The target was a STAS domain-containing protein from an unclassified Streptomyces.

Target sequence: MSHHEPRRDDASPLPVLAPAGDLDHDSLDPWRTAIDDAVTTHGGLVLDAGGITFADSAFLQVVIATHHAADLRIAALPPGVRRLFAVVGVDTFLNLYATVDDALAAPPSA

Starting nanobody, numbered sequentially along the chain: QVQLVESGGGSVQPGESLRLSCQASGRNVLILTAAWYRQAPGKQRELVARIDLAGRTEYGDSAWGRFTISRDNTRNTVYLQMTSLNVEDTAVYYCNGRILRFGPDLEIDDYWGRGTQVTVSS

Predicted starting complex, target first:
């Protein structure tokens, strides 16, 4: 009756979203939809940040809100975005990873 | 121009509840840390509650487990849920925020709201 065999019960792999370019108020809408889908369907996601060139308060608000609502993992932060995160202080609590593979391999948060 | 705008104050009877709101207005801003302070007549302004970006909270003695601070980052809004109010809670309640502004440079400054009156009387 139970079908949760450890080997076959994929801890559902988190979807990977890889936005690119500037992430700001004007460019975030399709991205918000994809995040909402990932949160609803999988309880979280990996954000591949490697292609992001600029981020503003809209992006920060989305990642902070998503972090509090779901299992958000952020990988491959470019130097400029990493500096923004450090200035704001979100790097002290967001789940940051050097690579997408590292983020996917991490255990689920409790 | 950034402003903190409080709402939700008013007059209530002892034992009742109020929810205060504080919203940061302005383009391209983020509240980093927010707090509620209060000042009763003849007393010094005192911390009621504080919340940071991580959601970590701190409460002053006056809150006594009766008040809850929370935030909605998508609306740049901070709340104070006050329950079991008594006459000693009568005060002007002020929102305080450390706010990041995106402009030609990143700027971080402190802001104060104008306050909202809470009056508890029978």
């Amino acid at each position: 009756m139970s079908h949760h065999e450890p080997r076959r019960d994929d801890a559902s792999p988190l979807p990977v979203l890889a936005p690119a370019g500037d992430l700001d108020h004007d460019s975030l809408d399709p991205w918000r939809t994809a995040i909402d889908d990932a949160v609803t369907t999988h309880g979280g996601l990996v954000l591949d940040a490697g292609g992001i060139t600029f981020a503003d308060s809209a992006f920060l608000q989305v990642v902070i809100a998503t972090h509090h609502a779901a299992d958000l993992r952020i990988a491959a932060l470019p130097p400029g975005v990493r500096r923004l995160f450090a200035v704001v202080g979100v790097d002290t609590f967001l789940n940051l990873y050097a690579t997408v593979d590292d983020a996917l391999a991490a255990p689920p948060s409790a | 121009q950034v402003q903190l705008v409080e709402s939700g104050g008013g007059s209530v009877q002892p034992g009742e509840s109020l929810r205060l709101s504080c919203q940061a207005s302005g383009r391209n801003v983020l509240i980093l840390t927010a707090a509620w302070y209060r000042q009763a007549p003849g007393k010094q302004r005192e911390l009621v509650a504080r919340i940071d970006l991580a959601g970590r909270t701190e409460y002053g003695d006056s809150a006594w487990g009766r008040f809850t601070i929370s935030r909605d980052n998508t609306r740049n809004t901070v709340y104070l849920q006050m329950t079991s109010l008594n006459v000693e809670d009568t005060a002007v309640y002020y929102c305080n925020g450390r706010i990041l502004r995106f402009g030609p440079d990143l700027e971080i400054d402190d802001y104060w709201g104008r306050g909202t009156q809470v009056t508890v009387s029978s």

Binding was never measured, and all structures and outcomes described here are computational predictions.

## Design 1: L32P

The interaction made by the L32P variant was predicted to be far weaker than that of the parent sequence. In CDR1, L32 had only grazed target V88, yet with proline the binder could no longer be placed reliably on the target. Proline restricts the backbone and lacks an amide hydrogen, so it may have distorted the loop. The replacement was discarded.

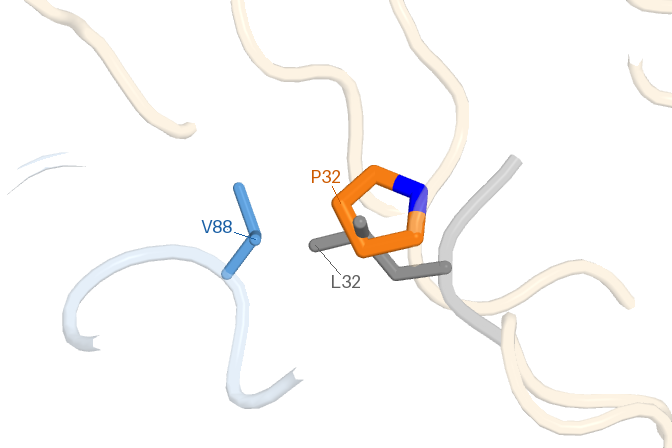
L32P beside target V88, with the old side chain in gray, the new one in orange and the target residue in blue. The close-ups each come from a single predicted structure, whose polar contacts are dashed; the text goes by what most predictions agree on, which may be fewer bonds.

## Design 2: L30S

With L30S, predicted binding was much poorer, and leucine was retained. This CDR1 leucine had rested against L60 and I64 on a target helix, whereas the serine variant yielded no dependable model of the complex. A small, polar side chain probably could not cover this hydrophobic surface.

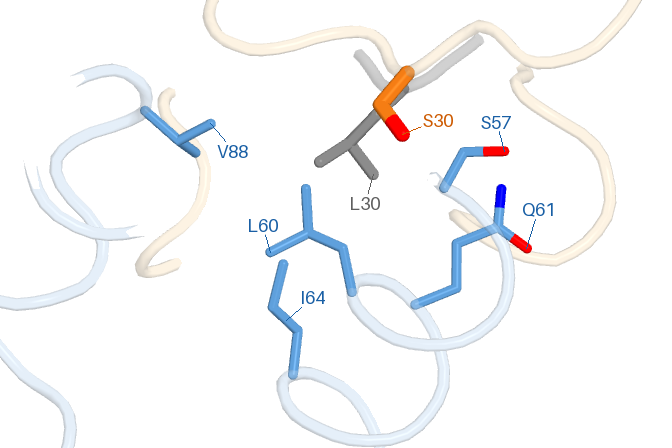
L30S with target S57, L60, Q61, I64 and V88.

## Design 3: L53M

The prediction for L53M suggested no real difference in affinity. In CDR2, L53 had packed against target I64 and F93, and its backbone had formed a hydrogen bond to target H68. Methionine preserved these interactions and also reached target V88, G89 and V90. The wider contact brought no evident benefit, and the parent sequence stayed unchanged.

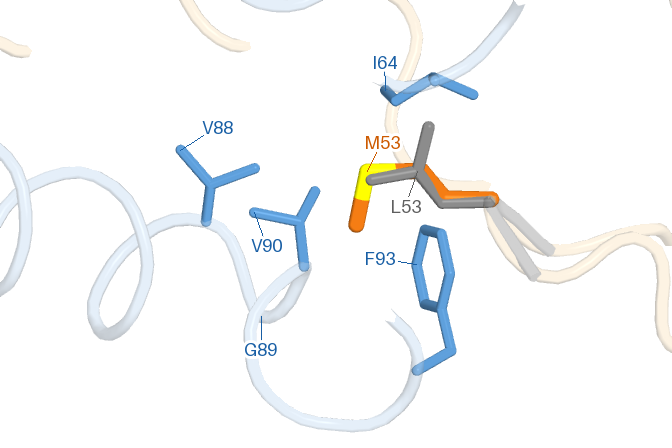
L53M with target I64, V88, G89, V90 and F93.

## Design 4: L30R

Once the binder acquired L30R, the modelled complex was far less stable. Leucine's packing against target L60 and I64 gave way to an uncertain binding arrangement. Arginine offered length that serine lacked, but its charge was presumably costly to bury against these nonpolar residues. The replacement was not kept.

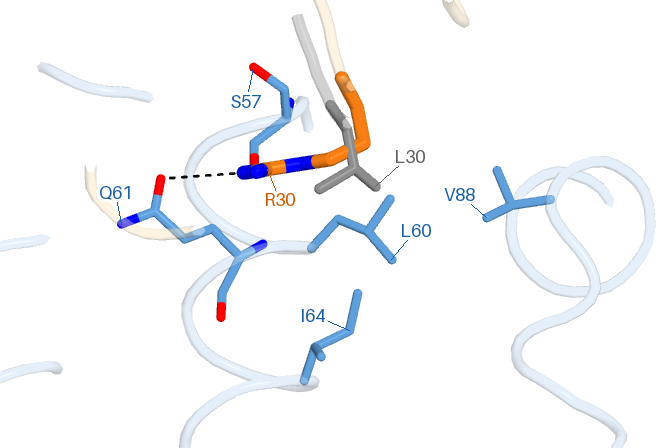
L30R with target S57, L60, Q61, I64 and V88.

## Design 5: F102Y

The F102Y variant lost predicted binding strength relative to the parent sequence and was set aside. In CDR3, F102 had lain against target D56, S57, L60 and L84. Tyrosine gave up the L60 contact, while binder N28 lost its packing against target D56 and its hydrogen bond to the target S57 backbone. The added hydroxyl may have shifted the ring and disturbed CDR1, which shared this patch.

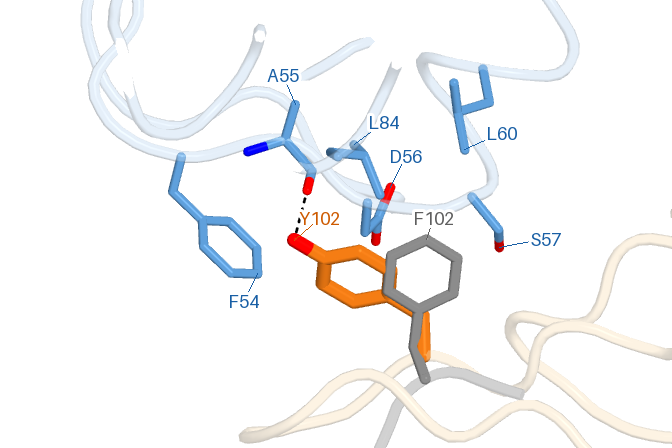
F102Y with target residues including D56, S57, L60 and L84.

## Design 6: V29T/L53M

With V29T/L53M, binding was expected to be comparable, and neither replacement was adopted. In CDR1, threonine maintained valine's hydrogen bond to target Q61, as befitted a bond made through the backbone. M53 again reached target V88, G89 and V90, but this time left I64. Elsewhere, binder L30 met target Q61 and binder L100 met target V88, while framework N76 lost its hydrogen bond to Q61. These changes may have offset one another.

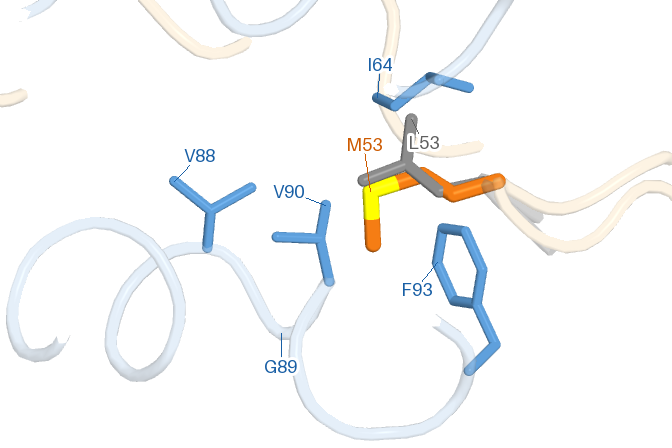
L53M with target I64, V88, G89, V90 and F93.

## Design 7: A54G

For A54G, the computed result pointed to a loss in affinity, so alanine remained. In CDR2, A54 had packed against target F93, whereas glycine only brushed F93 and H68. Neighbouring binder L53 gained contact with target V90 but lost its backbone hydrogen bond to H68. The alanine methyl group probably both covered the aromatic ring and restrained the loop.

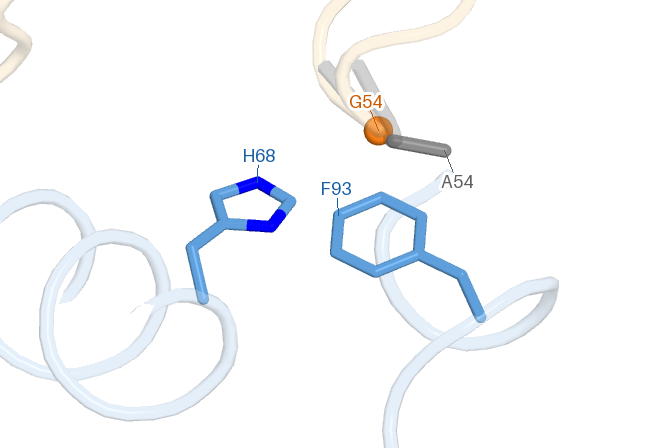
A54G with target H68 and F93.

## Design 8: L30W

When the binder carried L30W, the complex was predicted to be much less stable. Leucine had fitted against target L60 and I64, but no reliable placement emerged with tryptophan. Hydrophobicity alone therefore seemed insufficient here, the rigid indole probably being too large for the site. The parent sequence was retained.

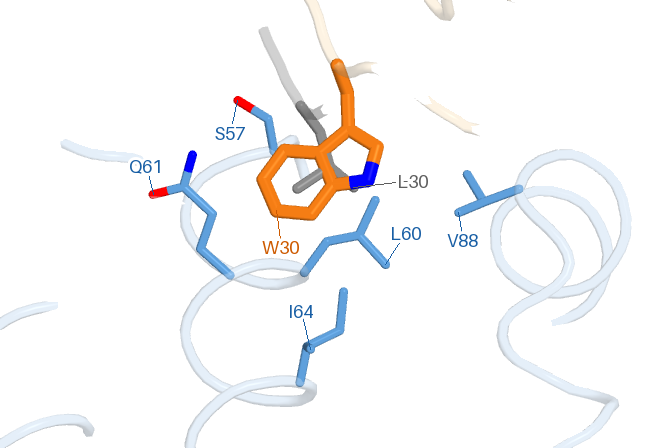
L30W with target S57, L60, Q61, I64 and V88.

## Design 9: L32I

The modelled interaction of the L32I variant gained strength, and this design became the parent sequence. Isoleucine packed against target V88, which leucine had scarcely reached, and I108 in CDR3 gained contact with target V87. Branching closer to the backbone apparently put the same nonpolar volume where the target helix could make better use of it.

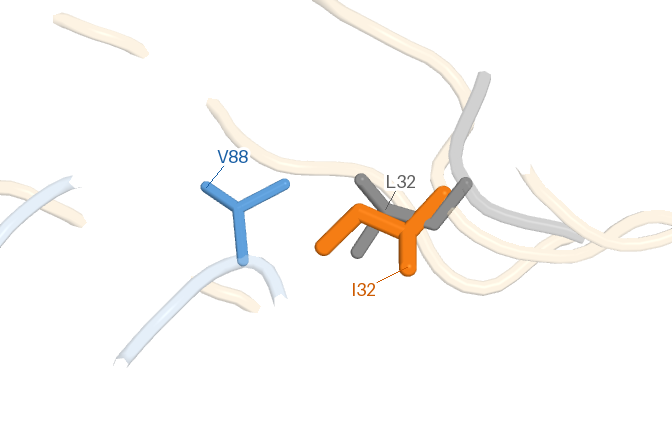
L32I with target V88.

## Design 10: G55L

With G55L added, predicted binding was better, and the replacement joined L32I in the parent sequence. Glycine at this CDR2 position had made no persistent target contact, whereas leucine lay against target H68. Covering the histidine ring probably extended the interface enough to outweigh the accompanying loss of contact between binder I108 and target V87.

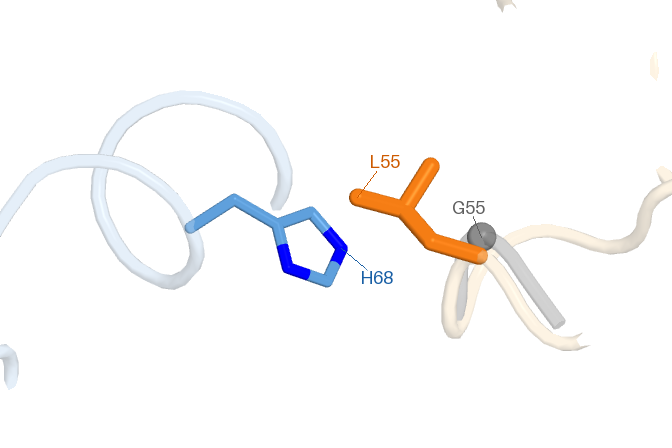
G55L with target H68.

## Design 11: N28Y/F102I

The prediction for N28Y/F102I indicated lower affinity, and the pair was rejected. In CDR1, N28 had packed against target H25 and D56 and formed hydrogen bonds to the side chain and backbone of target S57. Tyrosine kept only the H25 contact. Binder I102 still met target D56 and S57 but, unlike phenylalanine, missed L60 and L84. New contacts from CDR3 to target V87 and V88 did not compensate. Either replacement, or both, could have caused the decline.

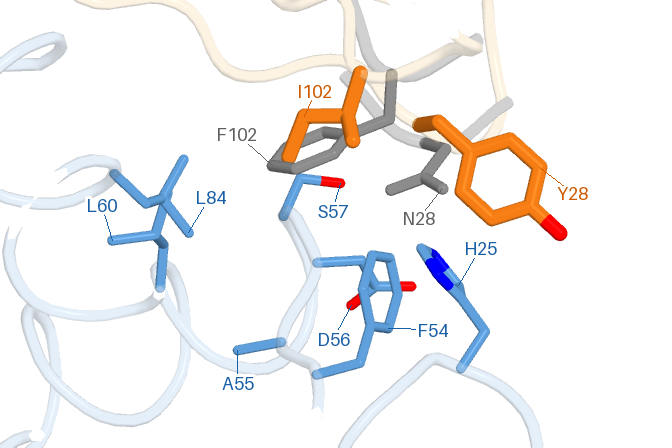
N28Y/F102I with target residues including H25, D56, S57, L60 and L84.

## Design 12: I32D

After the binder acquired I32D, the computed complex was far less stable. Isoleucine's packing against target V88 dwindled to a marginal contact, although binder L100 and L106 now met target V88 and V87, respectively. Aspartate probably both removed useful packing and placed a charge beside a nonpolar surface. Isoleucine was kept.

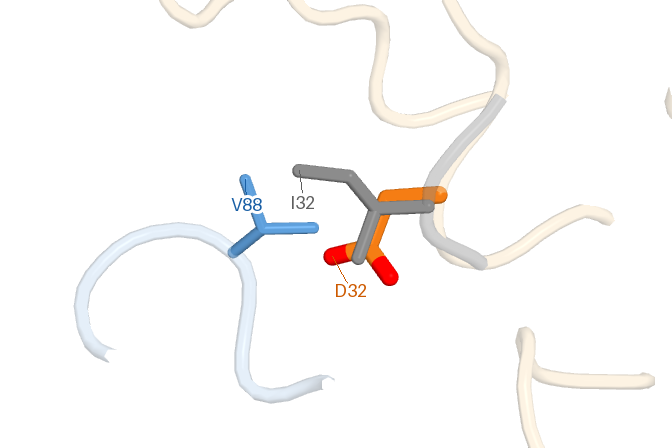
I32D with target V88.

## Design 13: L30F

The L30F variant made a weaker predicted interaction than the parent sequence and was dropped. By this stage, binder L30 packed only against target L60, while phenylalanine also touched S57, Q61 and I64. However, binder N28 lost its packing against target D56 and its hydrogen bonds to S57. The larger ring seemed to win its contacts by displacing a polar anchor in the same loop.

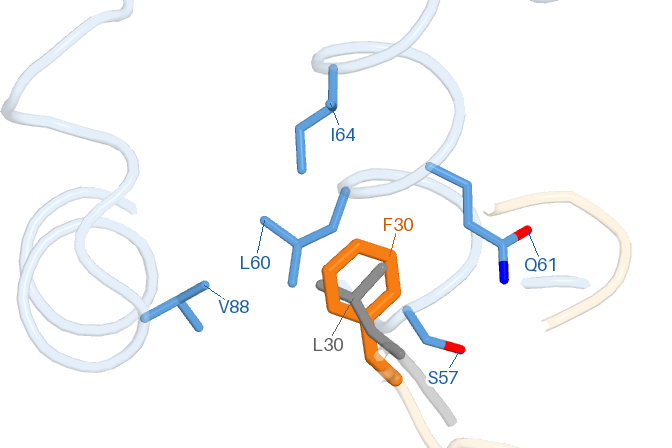
L30F with target S57, L60, Q61, I64 and V88.

## Design 14: L30S

When L30S was repeated in the L32I/G55L background, binding was again expected to be much poorer. Serine merely skimmed target S57 and L60, and both position 30 and binder F102 ceased to pack against L60. Binder L53 gained contact with target V90 and binder L100 with target V88, but these additions apparently could not make up for leaving L60 poorly covered. Leucine stayed in place.

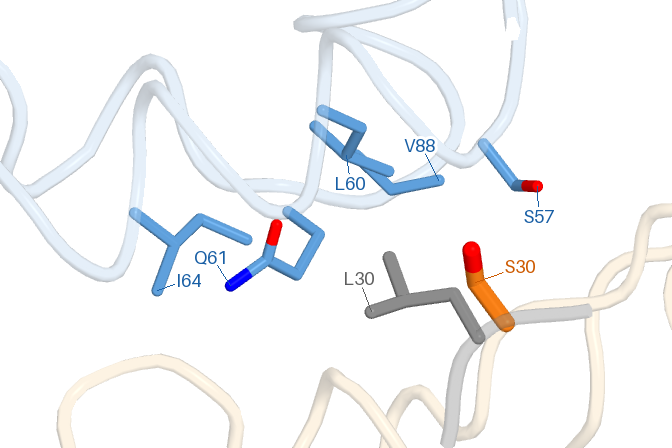
L30S with target S57, L60, Q61, I64 and V88.

## Design 15: L55G/L106G

For L55G/L106G, the modelling suggested a large loss in affinity, and both leucines were retained. Binder L55 had covered target H68, and L106 in CDR3 had met target L84. Neither glycine held a lasting contact, although binder L30 now reached target V88. Reversing the favorable G55L replacement probably explained part of the loss, but L106G was never examined alone.

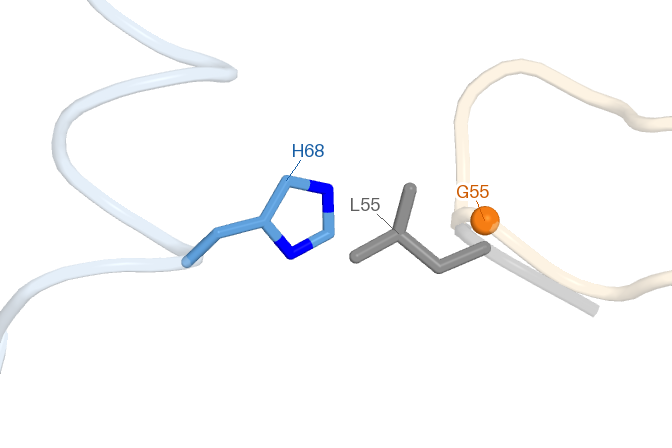
L55G with target H68.

## Design 16: L53N/L100A

With the binder carrying L53N/L100A, the complex was predicted to be more stable, and both replacements were carried forward. Although polar, N53 preserved leucine's packing against target I64 and F93 and the backbone hydrogen bond to H68. In CDR3, L100 had lightly touched target L60, L84 and V88, and alanine grazed only V88. Meanwhile, binder L30 gained contacts with target Q61 and V88, and binder I108 returned to target V87. A smaller residue at position 100 may have let the loops settle closer, but the contributions of the two replacements could not be separated.

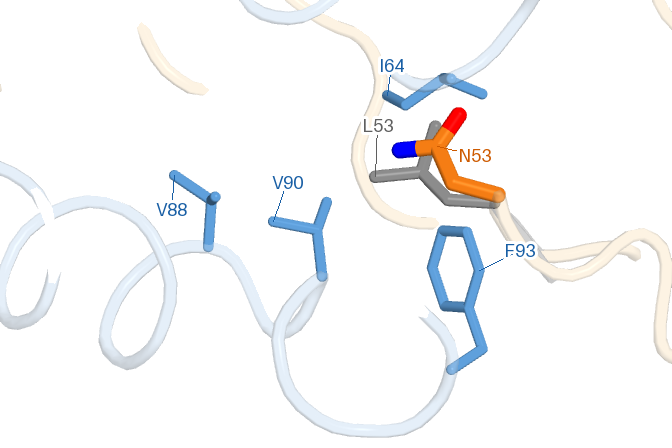
L53N with target I64, V88, V90 and F93.

## The final design and the target's preferences

The best design overall was L32I/L53N/G55L/L100A, which was predicted to bind far better than the starting nanobody and had a confidently modelled interface.

Final sequence: QVQLVESGGGSVQPGESLRLSCQASGRNVLIITAAWYRQAPGKQRELVARIDNALRTEYGDSAWGRFTISRDNTRNTVYLQMTSLNVEDTAVYYCNGRIARFGPDLEIDDYWGRGTQVTVSS

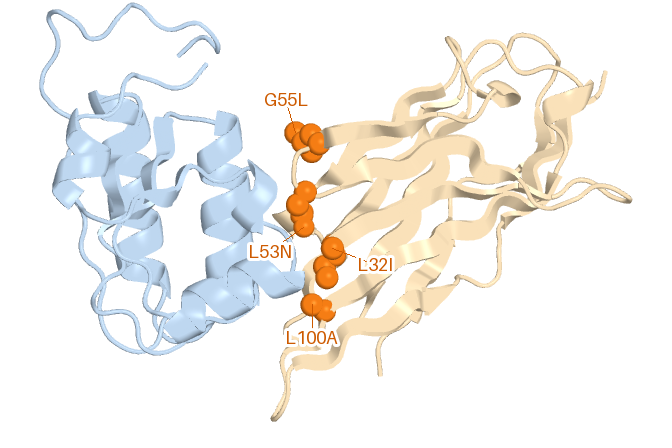
The whole final complex, with the target in pale blue, the binder in pale orange and the side chains that differ from the start as orange spheres.

The predictions favored closely fitting nonpolar side chains over the target's helices. Binder position 30, facing target L60, Q61 and V88, called for leucine, as the smaller polar, charged and aromatic alternatives all fared worse. Position 32 favored isoleucine against target V88. At position 102, phenylalanine spanned target D56, S57, L60 and L84 and was preferred to tyrosine, while isoleucine appeared only in an unfavorable pair.

In CDR2, the models favored alanine at position 54 against target F93 and leucine at position 55 against target H68. Position 53 was more permissive, with leucine, methionine and asparagine all preserving the backbone hydrogen bond to H68. Asparagine there was favored in combination with alanine at position 100.

Polar contacts surrounded this core. Binder N28 formed hydrogen bonds to target D56 and S57, and designs that disturbed it were predicted to bind less well. Binder R56 and N76 formed hydrogen bonds to target T92 and Q61, and binder N73 and I108 packed against target Q61 and V87, although these positions were never varied. Overall, the predictions argued against charge at positions 30 and 32, proline at 32, glycine at 54 or 55, and added bulk that drew N28 away from its partners.